The target is an addiction module component from Nonlabens, or possibly one domain of it. The site is a mostly helical surface that mixes charged and hydrophobic side chains, and the binder is a nanobody (VHH).

Target sequence: MKKEASIIIHQLRTAVHPEKKLMEIWRELELYEDDEKEETLADLDTKRQEFMAQGDEEFGNMLEKIITDIRIGIKPPQPKNVPKRF

Starting nanobody: QVQLQESGGGLVQPGGSLRLSCAASGFPFSNNSMSWVRQAPEKGLEWVSTIRSSGNTKYYKDSVKGRFTVSRDNAKNTLYLQMNSLKPEDAAQYYCAREGGVSVYYLGRGGVLRGQGTQVTVSS

This is the structural model for those sequences.
Amino acid sequence: MKKEASIIIHQLRTAVHPEKKLMEIWRELELYEDDEKEETLADLDTKRQEFMAQGDEEFGNMLEKIITDIRIGIKPPQPKNVPKRF
Amino acid sequence: QVQLQESGGGLVQPGGSLRLSCAASGFPFSNNSMSWVRQAPEKGLEWVSTIRSSGNTKYYKDSVKGRFTVSRDNAKNTLYLQMNSLKPEDAAQYYCAREGGVSVYYLGRGGVLRGQGTQVTVSS
């Protein structure tokens, strides 16, 4: 079940570590089916434009980056694992 | 309503250069990422390049890196694509699109283009 854009935005604005939360959300979005992913990105973009119009450019730019990267096919950075020695 | 008008295409020889323009209206151009996509006959749409709203961050398909440069003039609501070292495989109808709205998901599902495009032909 896809997460609503309003919930995503609330999570980002209330996160103790917004950068980490953003990466988690990006990885979750990559698991959506294509229709659900694009619907969520379109809703996020509508909210981004509202933030830009209100002068909240820092948050708007953060959303622009993730929306753009997902739409052009850039994959989220993987969490770093320390591999076992072989 | 969103309007996009592409221009600057033409016939060039391999190795030649062209500069495409996209005049935009009907939306806050300076707040939106913009993209170039292209379509060769009987092929699907192919993403070429994206530039963020400020103009400071640019992305390119691997096969055009180092040859193409995307730019924008937010005061003129215009997007550009400088194409150098053109190859036969670059021949296509070129379109601009808003917000990186050329998401591979929309393109593969019949994405919506707003302009008529401009033809780039590369032949010896």
């Amino acid at each position: 079940m896809k997460k609503e854009a309003s919930i995503i935005i609330h999570q980002l604005r209330t996160a103790v570590h917004p950068e980490k939360k953003l990466m988690e959300i990006w990885r979750e979005l990559e698991l959506y089916e294509d229709d659900e992913k694009e619907e969520t990105l379109a809703d996020l973009d509508t909210k981004r434009q509202e933030f830009m119009a209100q002068g909240d450019e820092e948050f708007g730019n953060m959303l622009e980056k993730i929306i753009t990267d997902i739409r052009i096919g850039i994959k989220p950075p993987q969490p770093k694992n320390v591999p076992k020695r072989f | 309503q969103v309007q996009l008008q592409e221009s600057g295409g033409g016939l060039v020889q391999p190795g030649g250069s062209l500069r495409l323009s996209c005049a935009a209206s009907g939306f806050p151009f300076s707040n939106n990422s913009m993209s170039w996509v292209r379509q060769a006959p009987e092929k699907g749409l192919e993403w070429v390049s994206t530039i963020r709203s400020s103009g400071n961050t640019k992305y390119y398909k691997d096969s055009v890196k180092g040859r193409f440069t995307v730019s924008r003039d937010n005061a003129k609501n215009t997007l550009y694509l400088q194409m150098n070292s053109l190859k036969p495989e670059d021949a296509a109808q070129y379109y601009c699109a808003r917000e990186g709205g050329v998401s591979v998901y929309y393109l593969g599902r019949g994405g919506v283009l707003r302009g008529q495009g401009t033809q780039v032909t590369v032949s010896s």

All structures and binding effects described here are computed, and none has been measured. Residues are numbered sequentially along each chain, not by an antibody scheme. Each trial makes one or more replacements in the working design, the best nanobody so far, and is compared with it.

Trial 1. Arg52 in the binder's CDR2 forms a salt bridge with target Asp69 but also lies against the similarly charged Lys65. Does the R52A variant gain or lose affinity?

Prediction: Neither; computed affinity is about the same, and Arg52 stays. The variant cannot be placed on the target with confidence, so it is only a guess that losing an attraction and a repulsion evens out.

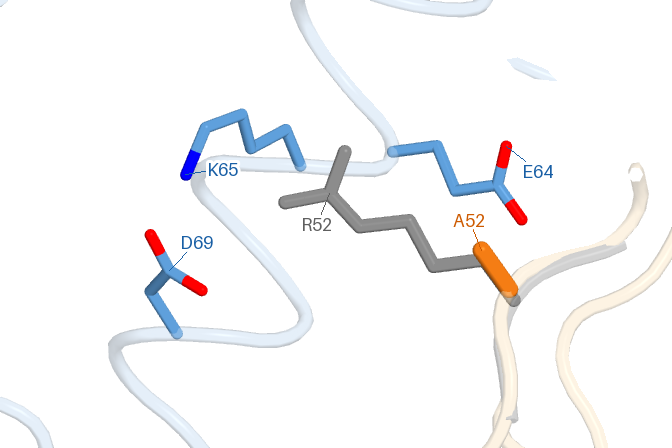
R52A beside target Glu64, Lys65 and Asp69, with the old side chain gray, the new one orange and target residues blue. These views use one predicted model apiece and draw its polar contacts as dashes; only those that persist from model to model count as bonds in the text.

Trial 2. Val102 in CDR3 only grazes target Arg71. After V102Q, does the binder attach better than before?

Prediction: Yes, it is expected to attach better, and V102Q is kept. Gln102 makes a backbone-to-backbone hydrogen bond with target Arg71, rests against Ile72 and hydrogen-bonds to that residue's backbone. Binder Asn32 gains a hydrogen bond to target Gln49, while binder Ser103 leaves Arg71. The longer, polar side chain probably helps fasten the loop to exposed target backbone.

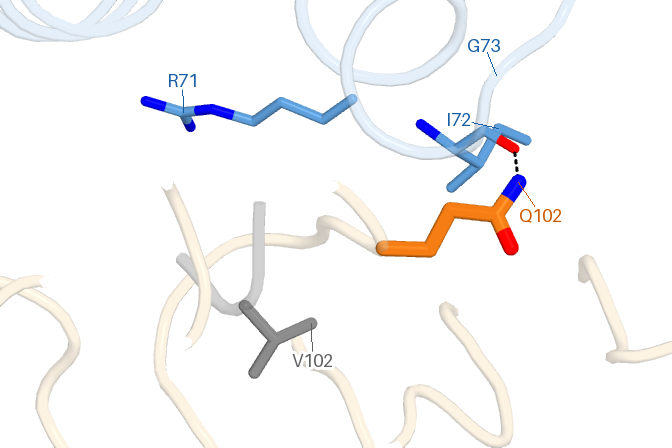
V102Q near target Arg71, Ile72 and Gly73, with the old binder laid onto the new pose.

Trial 3. Asn31 in CDR1 hydrogen-bonds through its backbone to target Arg48. Is N31Y a favourable change for binding?

Prediction: Yes, it is modelled as favourable, and Tyr31 joins the working design. The backbone bond remains, and the residue now lies against target Met52 and Ala53. Its ring likely covers a hydrophobic patch that asparagine leaves unused.

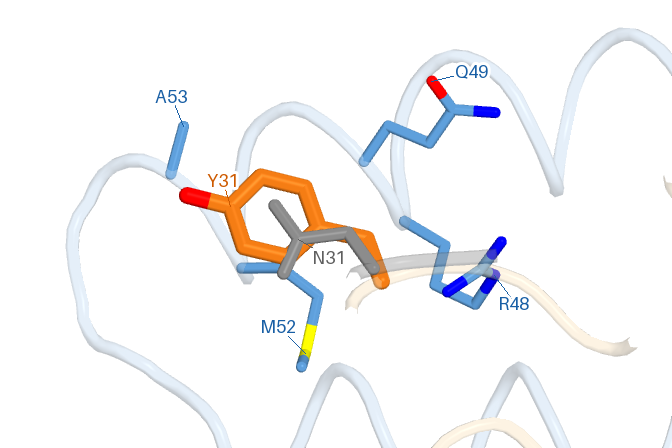
N31Y with target Arg48, Gln49, Met52 and Ala53.

Trial 4. Glu99 in CDR3 forms salt bridges with target Arg48 and Arg71, though it is also near the acidic Asp45. Does E99R improve binding?

Prediction: No, predicted binding is far worse, so Glu99 stays. No reliable pose emerges for the variant. A plausible cause is that a bulky positive side chain is repelled by the two target arginines.

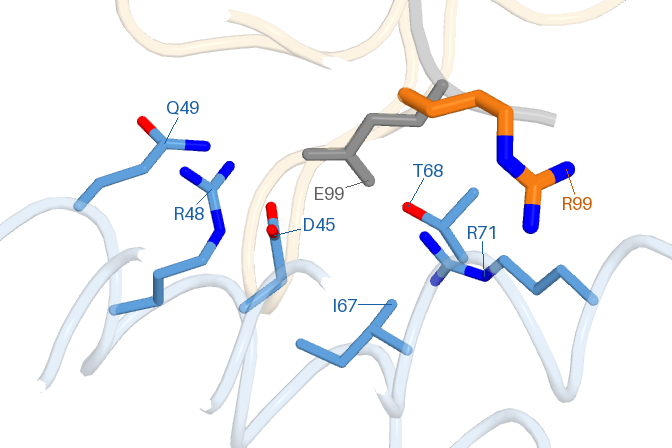
E99R laid onto the earlier design's pose, among target residues including Asp45, Arg48 and Arg71.

Trial 5. E99V puts a small, uncharged side chain in place of the same salt-bridging glutamate. How does this variant bind compared with the working design?

Prediction: It is expected to bind about as tightly and is not adopted. Val99 sits against target Thr68 and Arg71, with a backbone hydrogen bond to the latter, and binder Ser33 gains packing with Thr68. These contacts, with relief from the repulsion by Asp45, may offset the lost salt bridges.

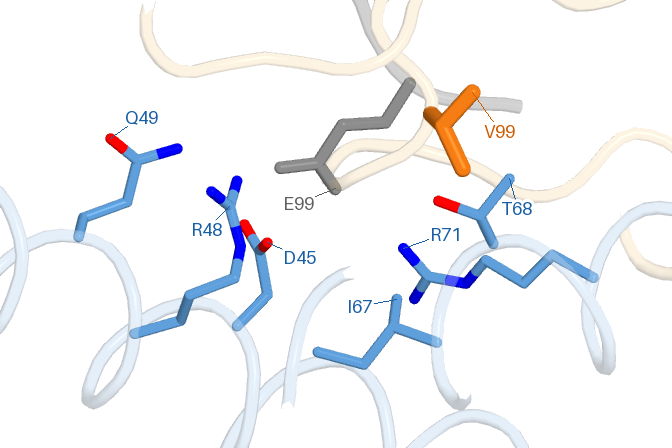
E99V among target residues including Asp45, Arg48, Thr68 and Arg71.

Trial 6. Binder Tyr31 covers target Met52 and Ala53 while its backbone bonds to Arg48. What would you expect Y31G to do to the strength of binding, if anything?

Prediction: Probably weaken it greatly; the computed result is far worse, and Tyr31 remains. The variant's position on the target is uncertain. Glycine has no side chain to cover the patch and may also loosen CDR1.

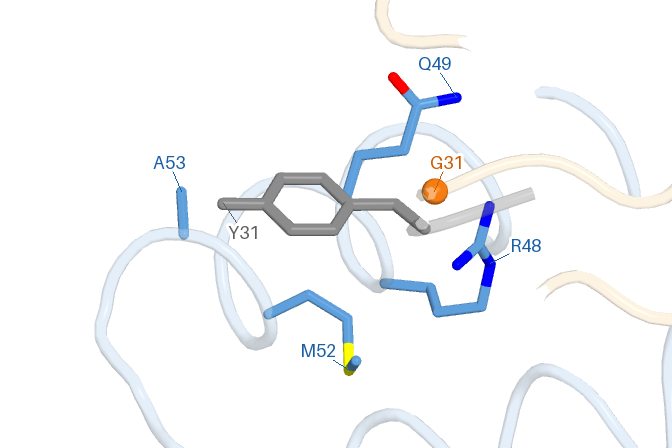
Y31G with target Arg48, Gln49, Met52 and Ala53.

Trial 7. Binder Tyr31 touches target Arg48, Met52 and Ala53, while binder Arg52 lies along Glu64 and Lys65 and pairs with Asp69. Does Y31Q+R52W gain or lose affinity?

Prediction: It loses predicted affinity, and neither replacement is kept. Gln31 retains only the backbone bond to Arg48, and Trp52 spreads over target Asn61, Glu64, Lys65 and Thr68. Hydrogen bonds vanish from binder Asn32 to target Arg48 and Gln49, and from binder Ser33 to Thr68. The losses in CDR1 may outweigh the new packing, but the two replacements cannot be judged separately.

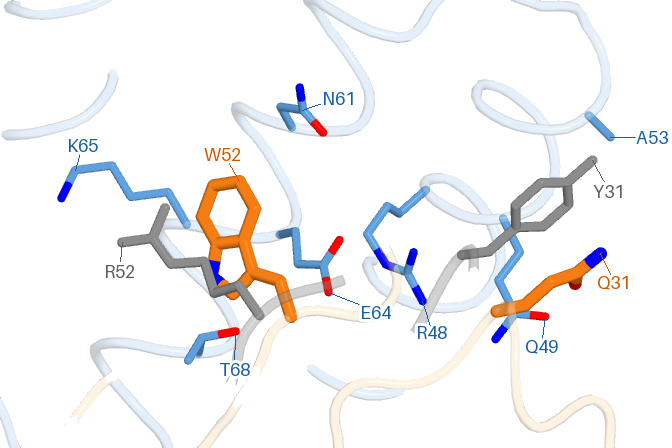
Y31Q+R52W with target residues including Arg48, Ala53, Asn61, Glu64, Lys65 and Thr68.

Trial 8. Binder Arg52 still pairs with target Asp69, close to the positive Lys65. After R52L, does the binder attach better than before?

Prediction: Yes, modelled attachment improves, and Leu52 is carried forward. It nestles against target Glu64, Lys65 and Thr68. Binder Tyr59 gains a hydrogen bond to Lys65, and binder Ser33 loses one to Thr68. Even polar residues offer hydrocarbon surface, and leucine probably fits against it without arginine's charge conflict.

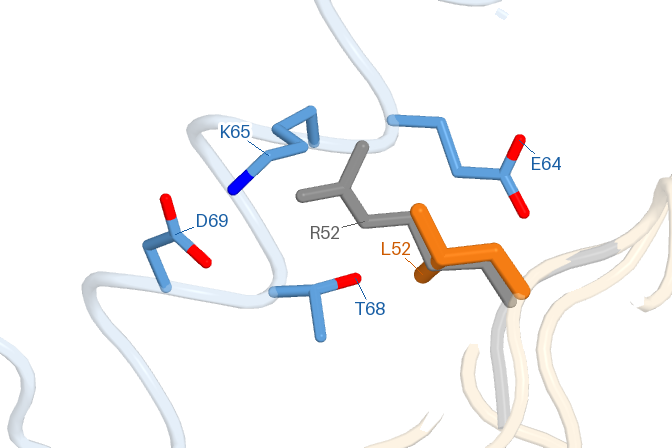
R52L beside target Glu64, Lys65, Thr68 and Asp69.

Trial 9. Binder Leu52 now rests on target Glu64, Lys65 and Thr68. Is L52Y a favourable change for binding?

Prediction: It is computed to be neutral, so Leu52 stays. Tyr52 keeps those contacts and adds a hydrogen bond to target Asp69. Binder Ser33 gains packing and a hydrogen bond with Thr68, and binder Thr50 meets target Ile72, but binder Tyr59 loses its bond to Lys65 and its contact with Thr68. Gains and losses appear to balance.

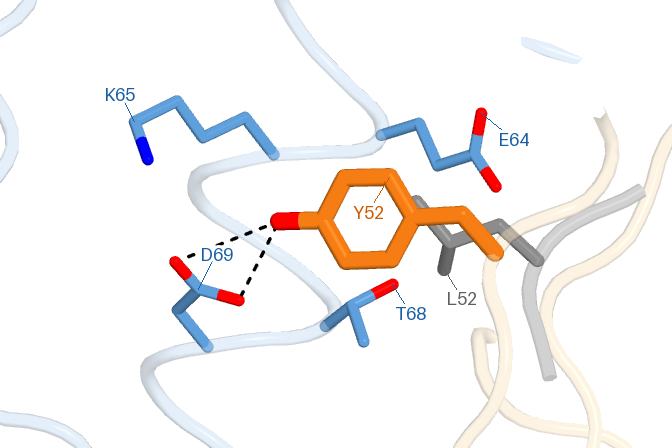
L52Y beside target Glu64, Lys65, Thr68 and Asp69.

Trial 10. Ser33 in CDR1 hydrogen-bonds to target Glu64, which binder Leu52 touches along with Lys65 and Thr68. Does S33T+L52Y improve binding?

Prediction: No, predicted binding is worse, and the pair is dropped. Thr33 bonds to both Glu64 and Thr68, and Tyr52 makes the same contacts as in the previous trial. Binder Tyr59 again loses its hold on Lys65 and Thr68, and binder Asn32 loses its bond to target Arg48. Since L52Y alone is neutral, threonine seems costly in this combination, perhaps because two enlarged side chains share one stretch of helix.

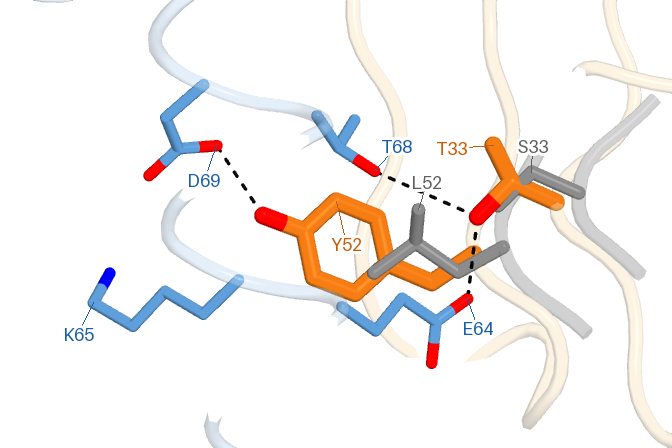
S33T+L52Y with target Glu64, Lys65, Thr68 and Asp69.

Trial 11. Binder Ser33 bonds to target Glu64, and Gly100 in CDR3 only brushes target Asp45, Gln49 and Arg71. How does S33T+G100A bind compared with the working design?

Prediction: It is expected to bind more tightly, and both replacements are kept. Thr33 preserves the Glu64 bond, Ala100 scarcely reaches Arg71, and binder Asn32 loses its bond to target Arg48. These contacts do not explain the gain. Alanine might stiffen CDR3, but neither replacement can be credited alone.

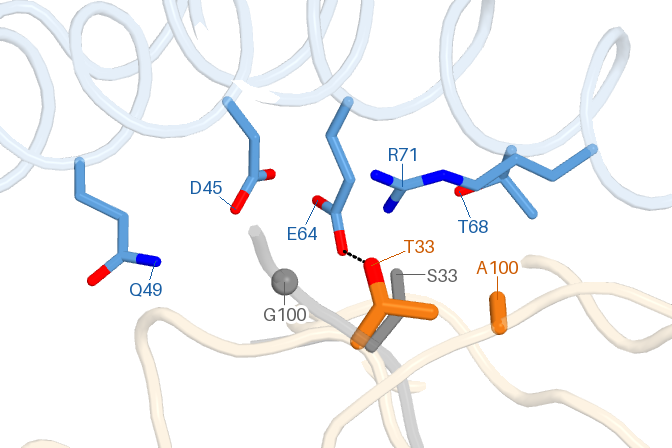
S33T+G100A with target Asp45, Gln49, Glu64, Thr68 and Arg71.

Trial 12. Binder Thr33 hydrogen-bonds to target Glu64. What would you expect T33P to do to the strength of binding, if anything?

Prediction: Probably nothing; modelled binding is about the same, and Thr33 is retained. Proline leans on Glu64 without the hydrogen bond, while binder Asn32 recovers its bond to target Arg48, which may compensate.

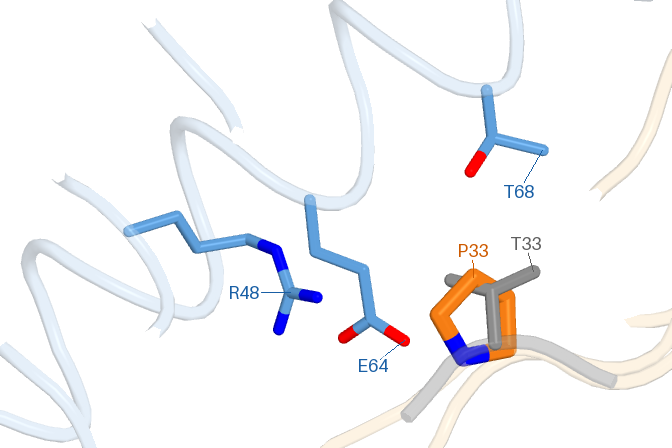
T33P near target Arg48, Glu64 and Thr68.

Trial 13. Tyr106 in CDR3 lies against target Glu38 and Arg71. Does the Y106K variant gain or lose affinity?

Prediction: Neither; predicted affinity is essentially unchanged, and Tyr106 stays. Lys106 finds no lasting contact with the target, not even with the oppositely charged Glu38. This suggests that the ring's contacts contribute little.

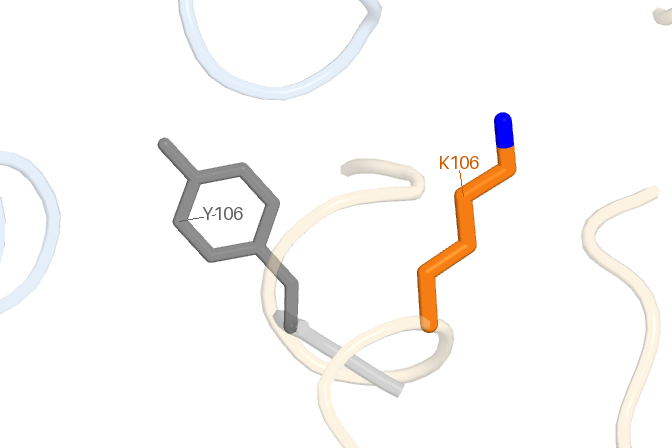
Y106K, with the old binder laid onto the new pose and no target residue close enough to be drawn.

Trial 14. Binder Tyr31 covers target Met52 and Ala53, and binder Gln102 bonds to the backbone of target Arg71 and Ile72. After Y31N+Q102V, does the binder attach better than before?

Prediction: No, it is expected to attach less well, and the working design stands. Asn31 keeps just the backbone bond to target Arg48, and Val102 has no persistent contact. The result agrees with the separate gains in trials 2 and 3, though each reversal's share of the loss is unknown.

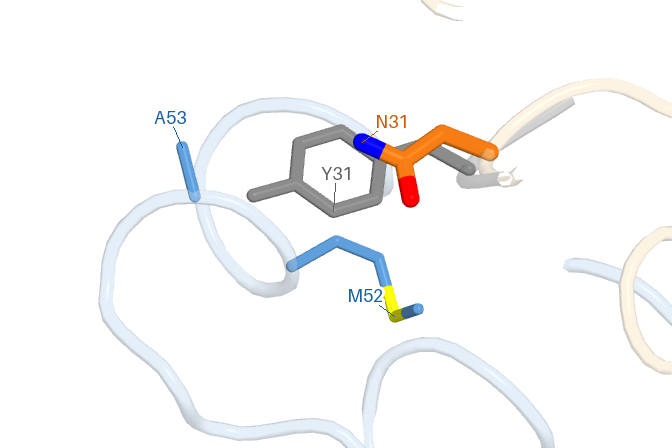
The Y31N replacement beside target Met52 and Ala53.

Trial 15. Tyr59 in CDR2 touches target Thr68 and Ile74 and hydrogen-bonds to Asp69. Is Y59W a favourable change for binding?

Prediction: No, it is computed to be strongly unfavourable, so Tyr59 remains. Trp59 contacts target Lys65, Thr68, Ile72 and Ile74 but makes no bond to Asp69, and binder Leu52 loses touch with Lys65. Binder Thr33 gains a bond to Thr68, and binder Thr50 meets Ile72. The added contacts apparently cannot make up for the missing hydroxyl bond or for disturbance by the larger ring.

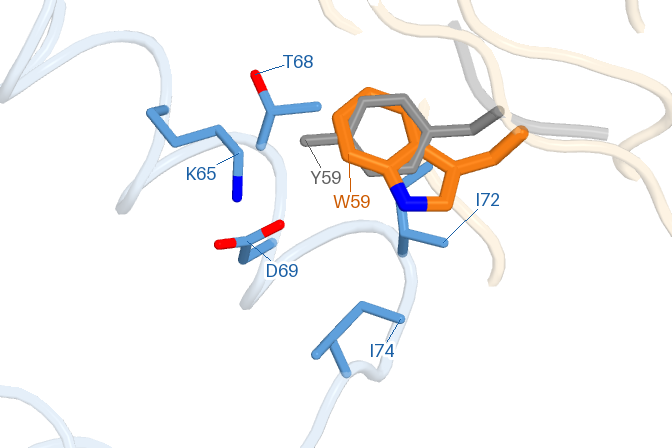
Y59W among target Lys65, Thr68, Asp69, Ile72 and Ile74.

Trial 16. Binder Leu52 fits against target Glu64, Lys65 and Thr68. Does L52A improve binding?

Prediction: No, predicted binding is far worse, and Leu52 is kept. Ala52 only skims Glu64, although binder Thr33 gains a bond to Thr68. Alanine is probably too short to cover this surface. Its tie with arginine in trial 1, in a different background, may mean that arginine offers little net benefit there.

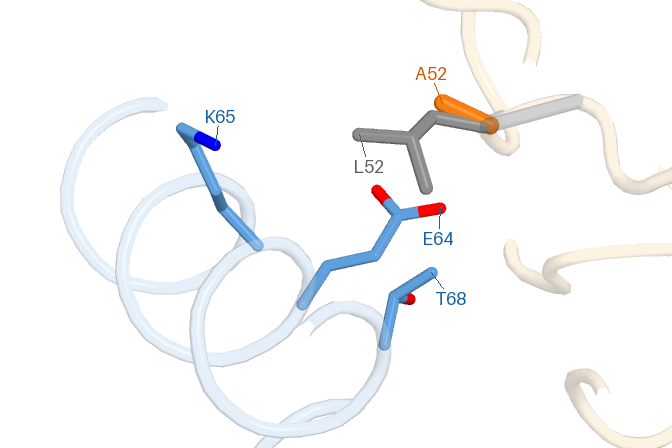
L52A beside target Glu64, Lys65 and Thr68.

The best design overall carries N31Y+S33T+R52L+G100A+V102Q. It is predicted to bind far better than the starting nanobody, with moderate confidence in the modelled interface.

Final nanobody: QVQLQESGGGLVQPGGSLRLSCAASGFPFSYNTMSWVRQAPEKGLEWVSTILSSGNTKYYKDSVKGRFTVSRDNAKNTLYLQMNSLKPEDAAQYYCAREAGQSVYYLGRGGVLRGQGTQVTVSS

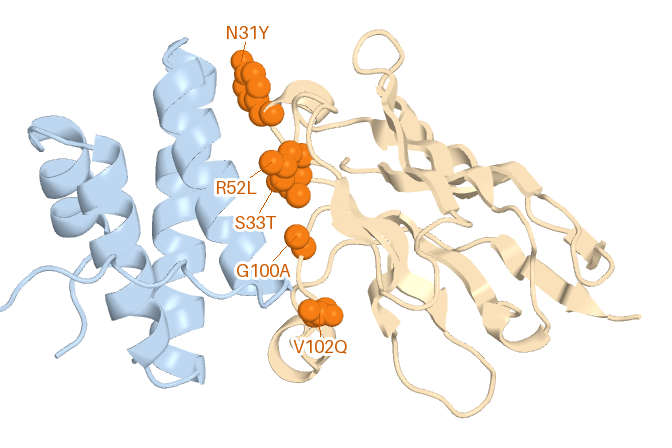
The whole final complex, with the target pale blue, the binder pale orange and side chains that differ from the start as orange spheres.

Against this target, the predictions favour a binder with tyrosine at 31 over target Met52 and Ala53, and a substantial uncharged side chain at 52 against target Glu64, Lys65 and Thr68, where leucine and tyrosine fare about equally alongside binder Ser33. They also favour tyrosine at 59, bonding to target Asp69, and glutamine at 102, holding the target backbone at Arg71 and Ile72. Binder Thr33 and Ala100 are favoured as a pair. Binder Trp47, Ser53 and Tyr105 contact target Ile72, Glu64 and the acidic patch around Asp34 respectively, but their importance is untested.

The predictions tolerate valine at binder position 99, proline at 33 and lysine at 106. They disfavour arginine at 99 near the target's arginines, glycine at 31, trimming Leu52 to alanine, tryptophan at 59, and Thr33 combined with Tyr52.